The starting design is a 66-residue minibinder against TorT, the periplasmic protein of the Vibrio TMAO reductase system.

Target sequence, possibly a single domain: SGDLPVFATVNQLVLNEHQRPQLKGSVGVDWYWMGYQAGRYLATKHPAGSGVVQVALLLGPNNRGGTKPVLQGFNAAVQDSDVKVVVHLSADNDKELQRNLVQQVIETQTIDYIIGSAVAIEAAISELRSSGKSQQIGLVSTYLSHGVYRGLLRHKVEFAPTDQMVKQGRLSVEQAVQFLRSVP

Starting binder: STRTERIPFDDGDGIVELLVEIDPARKRATAVLPDGSNLTARLVRDGPFEVLFVRIDDRVLVLRLN

This is the structural model for those sequences.
Amino acid sequence: SGDLPVFATVNQLVLNEHQRPQLKGSVGVDWYWMGYQAGRYLATKHPAGSGVVQVALLLGPNNRGGTKPVLQGFNAAVQDSDVKVVVHLSADNDKELQRNLVQQVIETQTIDYIIGSAVAIEAAISELRSSGKSQQIGLVSTYLSHGVYRGLLRHKVEFAPTDQMVKQGRLSVEQAVQFLRSVP
Amino acid sequence: STRTERIPFDDGDGIVELLVEIDPARKRATAVLPDGSNLTARLVRDGPFEVLFVRIDDRVLVLRLN
């Protein structure tokens, strides 16, 4: 489900801004829903018969966090559409590692979209600008970060989903504090 | 009937809260962004979830309310 346990939510408040969505994704974010929404966005734009578009997936580390359920949700949403995944590369959600994967994709593939973790998408904004491909390749994030949000406002990112994880974390921390205070 | 949600988000300079007026009967929601501009979203049911589809020109933010 989408509900976060209290212990995991408390830990999220001590994480730095860059890491919060990733670690939240390992503890109760509905990553399948997040991946499904990214896929549904693309499938709605590119339904079967509309013309094949080729996409790259840069979803983060292969065997950790939310990468597997994100992939499952994405694939479920696009399976009957003209969206075709032509490459899927994995690395830890480190900006330099994800930047290298972006460079590899744009140098070796003809693609219409990159779908990725917020870290990958933030790196892709810079790489597409540097390579002159910003108007050719669309960016779709699998979760929201402050960099992705600014990308949406500045027309550099096409889509992001969010489960209001800051609101959920704040409320859960308040519940934990209330519990501790009820034990005088 | 309409309701108001307080939805926090990171605007790059910190966490701000938006007051979002949700009107399920008209399948709409509205909010005033930190810069004073208005935002209108479509309210959609997606399985067991209520979802706001927020358009920023040709860009989309999808926010799950529950």

All structures and binding changes here come from computation, and none was checked by experiment.

The binder's sixth strand lies alongside a target strand, with V60, V62 and R64 making backbone hydrogen bonds to target E158, A160 and T162. Binder F49, V62 and R64 gather around target W33, and R64 forms a salt bridge with target D30. On the binder's first strand, I7 touches target Q164 and F9 touches target Y149. Each step modifies the parent sequence, meaning the best design so far.

## Step 1: F49H/L63Q

With F49H/L63Q, predicted binding is reduced. In the parent sequence, F49 rests on target W33, and L63 on target T162 and Q164. Both replacements are more polar and may pack less well, but the variant cannot be placed reliably enough to tell.

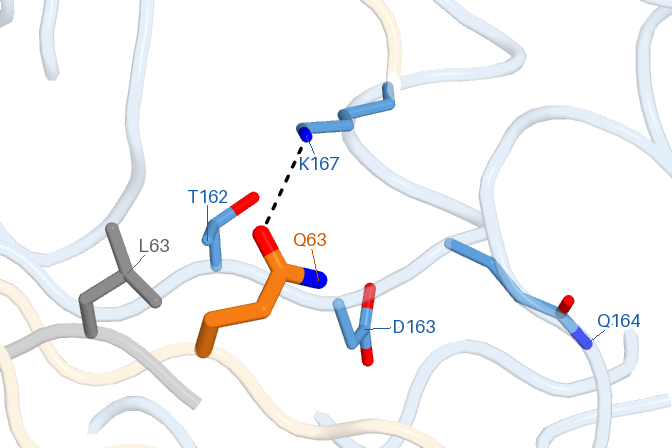
L63Q near target T162, D163, Q164 and K167, with the old side chain gray, the new one orange and target residues blue. In every panel, a dashed line is a polar contact in that particular model; the text follows the consensus of the predictions, so the two can differ.

## Step 2: F49H/R64P

F49H/R64P makes the modelled interaction much weaker, leaving no dependable pose. Proline cannot replace R64's salt bridge to target D30, and it lacks the backbone NH used in strand pairing. That is a plausible cause, though F49H may contribute.

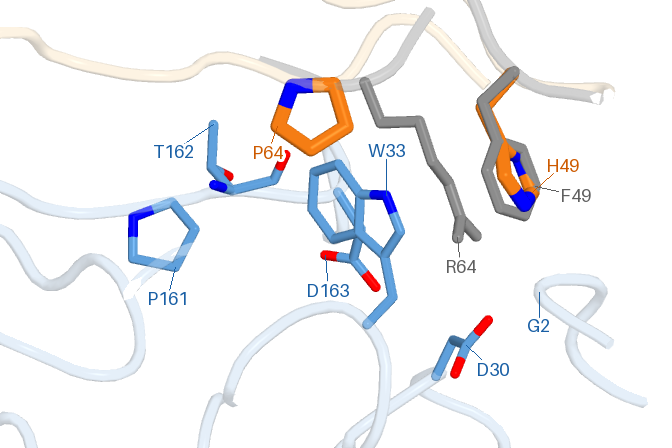
R64P and F49H overlaid on the parent pose, near target D30, W33 and T162.

## Step 3: I7Q/V60I

I7Q/V60I greatly improves predicted binding and becomes the parent sequence. The binder shifts: position 7 leaves target Q164, touches target P5 and hydrogen-bonds to the backbone of target F7. I60 keeps the strand pairing and presents a slightly larger side chain to target Y41 and F159.

Binder F9 gains target F7 and L153, and binder D10 gains a backbone hydrogen bond to target N11. Binder E5 and P8 lose their contacts around target K167. Since the substitutions arrive together, neither can take sole credit.

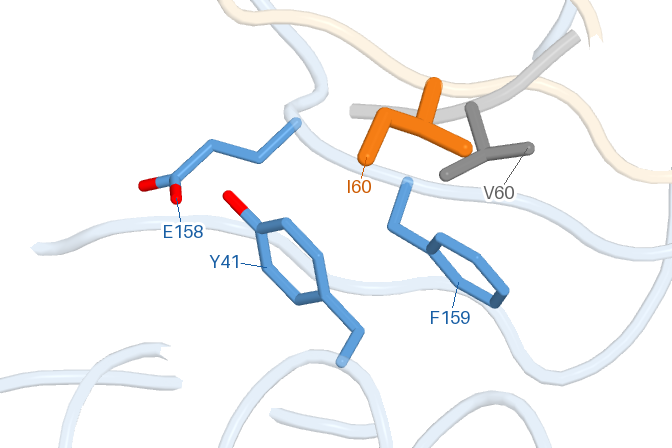
V60I beside target Y41, E158 and F159, with the old binder overlaid on the new pose.

## Step 4: L39V/L65I

Computed binding goes down sharply with L39V/L65I. L39 lies against target F7, while L65 has no steady partner. The shorter valine may lose that contact, but the variant's placement is too uncertain to establish a cause.

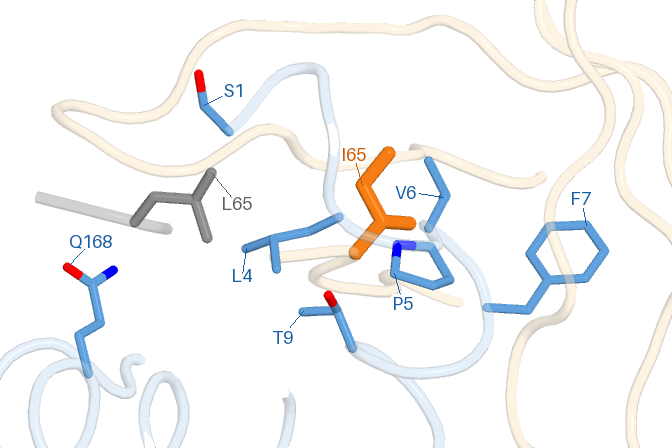
L65I overlaid on the parent pose, near target L4, P5, V6 and F7.

## Step 5: Q7L

Q7L is strongly disfavored by the calculation, which finds no clear binding mode. Leucine is about the size of glutamine, but its side chain cannot hydrogen-bond to the backbone of target F7. This suggests that the amide helps hold the current pose.

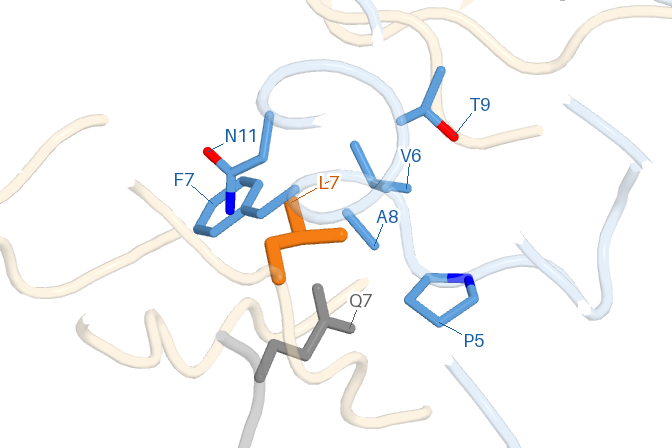
Q7L overlaid on the parent pose, near target P5, V6 and F7.

## Step 6: V62Y

The modelled interface deteriorates badly with V62Y, and the pose becomes uncertain. V62 sits against target W33 and F159, in the middle of the paired strand. A tyrosine ring probably needs more room than is available while the backbones stay together.

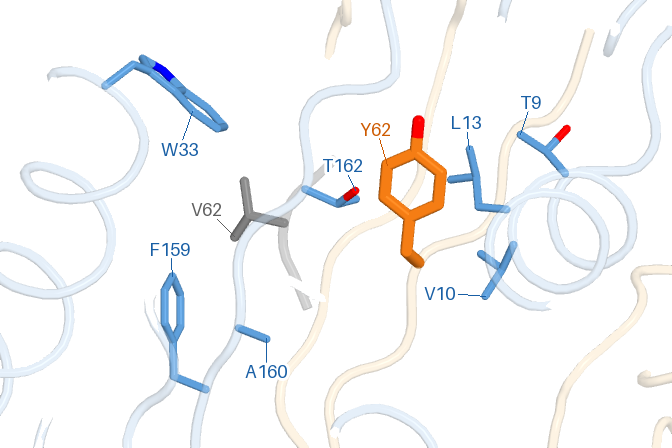
V62Y overlaid on the parent pose, near target W33, F159 and T162.

## Step 7: F49I

F49I greatly reduces predicted binding, and no convincing arrangement emerges. Isoleucine is still hydrophobic, so greasiness alone seems insufficient here. The flat phenylalanine ring likely fits target W33 better than a branched side chain does.

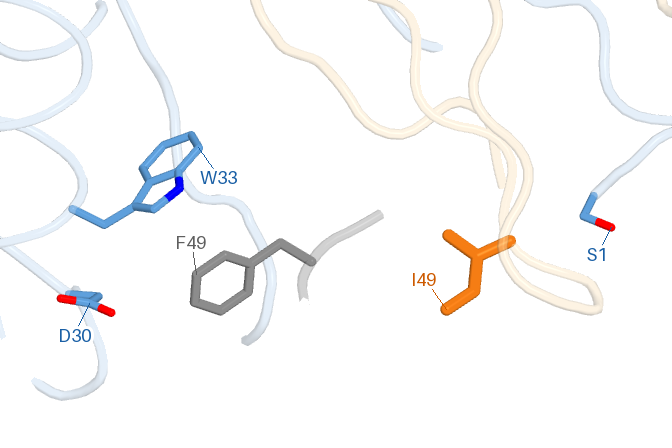
F49I overlaid on the parent pose, near target D30 and W33.

## Step 8: D10L/R64E

With D10L/R64E, the modelled interaction gets much weaker and has no settled geometry. In the parent sequence, D10 makes backbone hydrogen bonds to target N11 and Y149, and R64 forms salt bridges with target D30 and D163. Glutamate would be expected to repel those aspartates, although its effect cannot be separated from that of D10L.

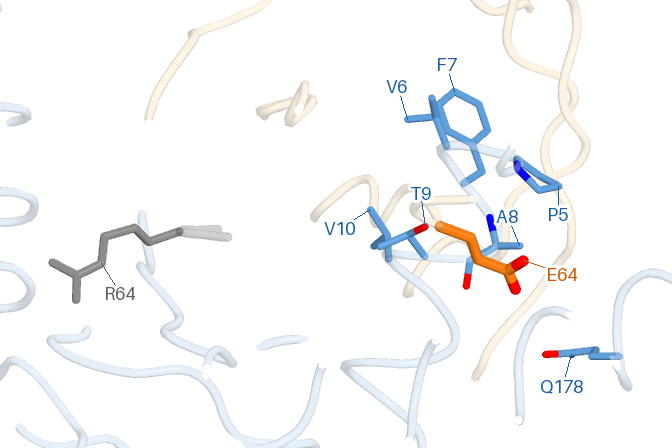
R64E overlaid on the parent pose, near target V6, F7 and T9.

## Step 9: R59F

R59F sends computed binding far down, leaving the binder's position in doubt. R59 hydrogen-bonds to target H155 and to the backbone of target L152 and L153, and it lies against target E158. A phenylalanine side chain cannot donate those bonds, which probably explains the loss.

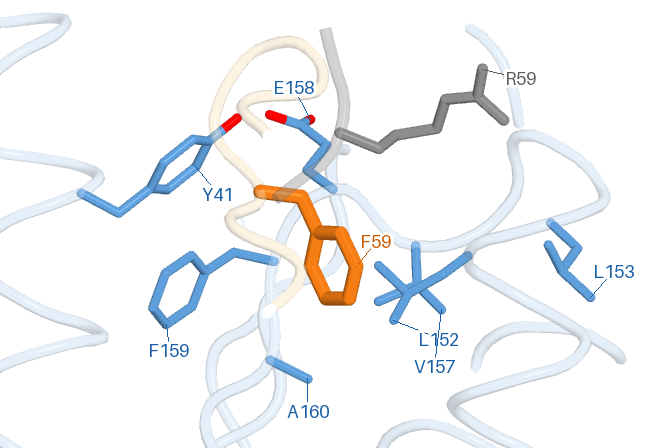
R59F overlaid on the parent pose, near target L152, L153 and E158.

## Step 10: F9A

Predicted binding is greatly reduced by F9A. The ring contacts target F7 and L153, whereas alanine finds no lasting partner and the binder adopts a different pose. F9 thus appears to anchor the first strand.

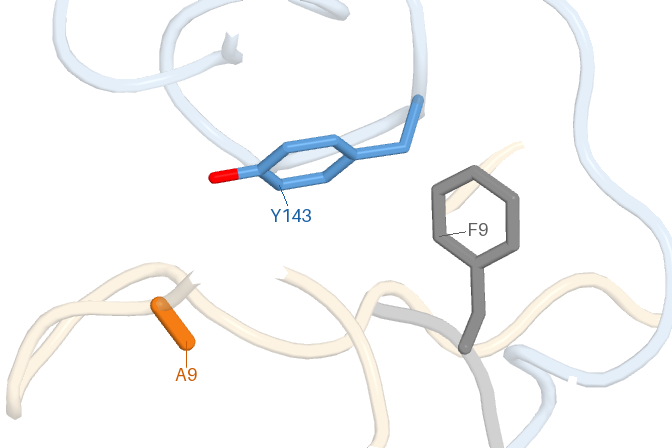
F9A near target Y143, with the old binder overlaid on the new pose.

## Step 11: D13N

The calculation strongly disfavors D13N and cannot place the variant reliably. From a binder loop, D13 forms salt bridges with target R150 and R154. Asparagine keeps nearly the same shape but is neutral, pointing to charge as the important feature.

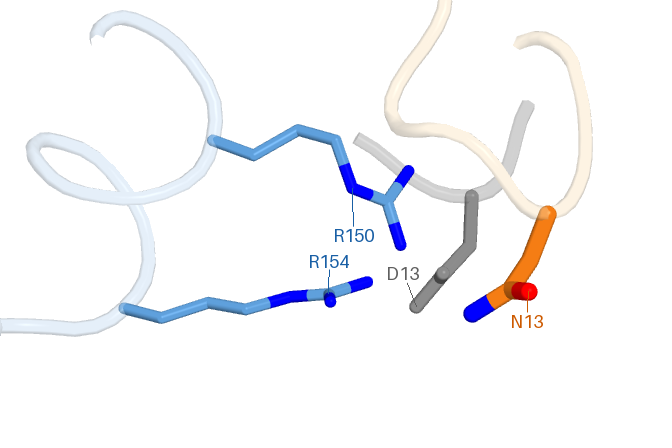
D13N overlaid on the parent pose, near target R150 and R154.

## Step 12: V62L

V62L weakens the modelled interaction by a large margin. Leucine retains the strand pairing and the contact with target F159, but trades target W33 for Q37. As the pose shifts, binder Q7 loses target P5 and F7, and binder F9 also leaves target F7. New contacts with target Y149 and Q164 apparently do not compensate, so even a modest enlargement seems to fit poorly.

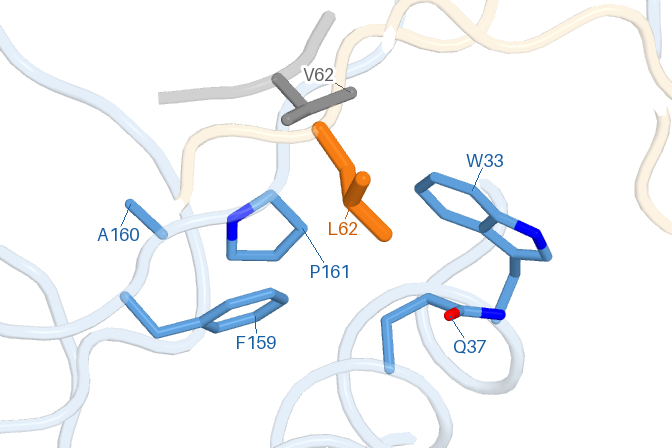
V62L among target W33, Q37 and F159.

## Step 13: F9V/R64Y

Computed binding drops steeply with F9V/R64Y, and the complex is poorly defined. Valine has less reach toward target F7 and L153, while tyrosine lacks the charge to pair with target D30 and D163. Either or both could be responsible.

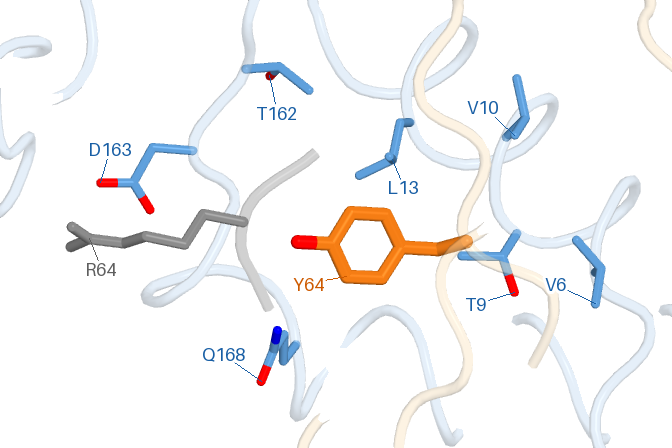
R64Y overlaid on the parent pose, near target T162, D163 and Q168.

## Step 14: V62I/L63M

V62I/L63M makes the modelled interface much worse. I62 keeps valine's contacts, and M63 keeps target T162 but loses target L13. The binder shifts, gaining target H146 and Y149 while its Q7 and F9 release target F7. The resemblance to step 12 hints that extra bulk at position 62 displaces the first strand, but L63M could also matter.

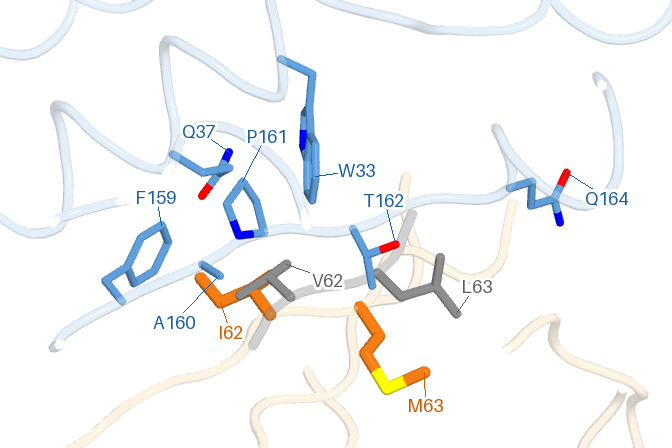
V62I and L63M near target W33, F159 and T162.

## Step 15: Q7I/F49N

Q7I/F49N is heavily disfavored by the calculation, with no trustworthy pose. It removes both the amide that bonds to target F7 and the ring that meets target W33. The result agrees with the single substitutions in steps 5 and 7.

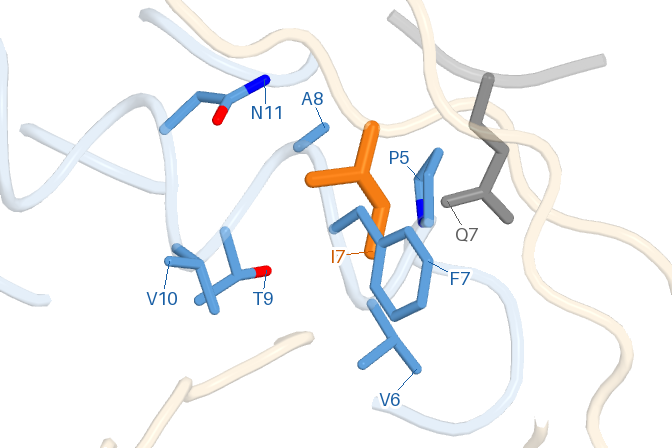
Q7I overlaid on the parent pose, near target P5, F7 and N11.

## Step 16: A29L

A29L improves predicted binding and is carried into the parent sequence. On the binder's third strand, alanine touches target V6 and F7, whereas leucine meets A176 and L180 on a target helix. The pose shifts, bringing binder I22, P24 and L43 against target F179, V183 and L180, respectively.

Binder Q7 gives up target P5 and F7 and now rests on target F179, while binder D10 loses its bond to target N11. The broader hydrophobic patch seems to outweigh these losses.

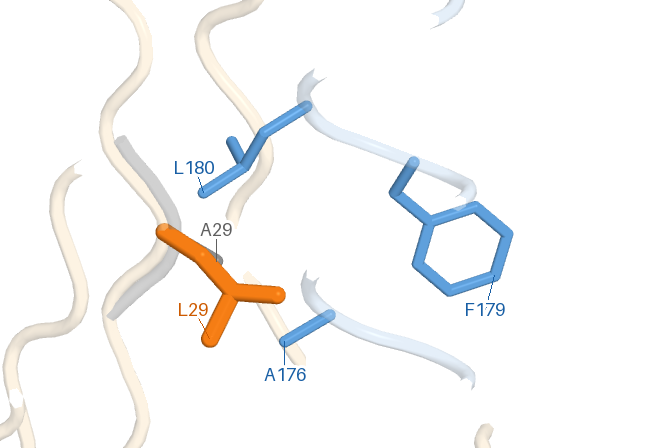
A29L beside target A176, F179 and L180, with the old binder overlaid on the new pose.

## Step 17: R64A

With R64A, computed binding goes down sharply and the docking becomes ambiguous. Alanine can still make backbone hydrogen bonds, but cannot reproduce the salt bridge with target D30 or the long contact with target W33. This lone substitution suggests that the arginine side chain itself matters.

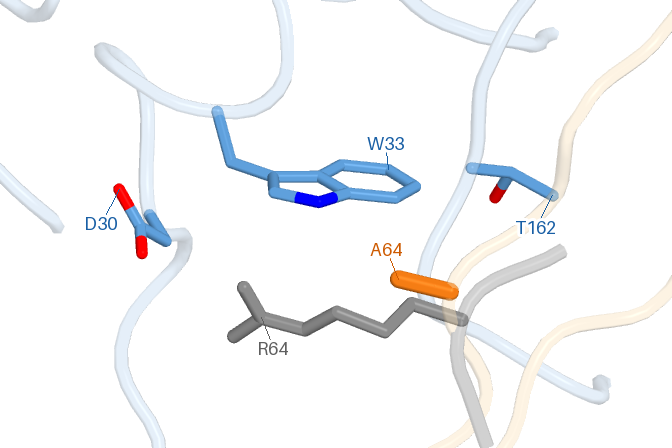
R64A overlaid on the parent pose, near target D30, W33 and T162.

## Step 18: F9I/D13E

The modelled interaction gets weaker with F9I/D13E. I9 loses the contact with target L153, and E13 keeps the salt bridge to target R154 but not R150. In the shifted pose, binder D10 also loses its backbone bond to target Y149. Ring shape and acid length may both count.

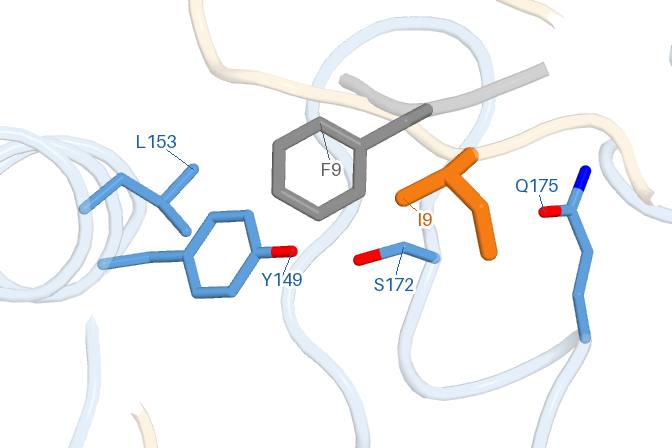
F9I near target Y149, L153, S172 and Q175.

## What the predictions favor

The best design carries I7Q/A29L/V60I, with a confidently modelled interface and much better predicted binding than the start.

Final binder: STRTERQPFDDGDGIVELLVEIDPARKRLTAVLPDGSNLTARLVRDGPFEVLFVRIDDRILVLRLN

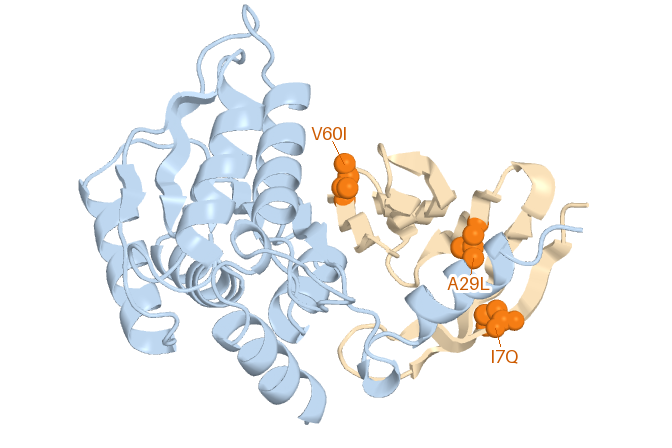
The final complex, with the target pale blue, the binder pale orange and side chains that differ from the start as orange spheres.

The predictions favor a binder strand paired with target E158 to T162. Along it, they prefer a hydrogen-bonding arginine at 59, a compact valine at 62 and an arginine at 64 facing target D30. Isoleucine at 60, against target Y41 and F159, is favored together with glutamine at 7, although that glutamine's role depends on the pose.

Around the strand, the calculations favor phenylalanine at 49 for target W33 and at 9 for target L153, aspartate at 13 for target R150 and R154, and leucine at 29 for target A176 and L180. They argue against enlarging position 62, trading either ring for an aliphatic side chain, or removing the charged groups at 13, 59 and 64. Even conservative substitutions such as V62L and D13N carry a large predicted cost.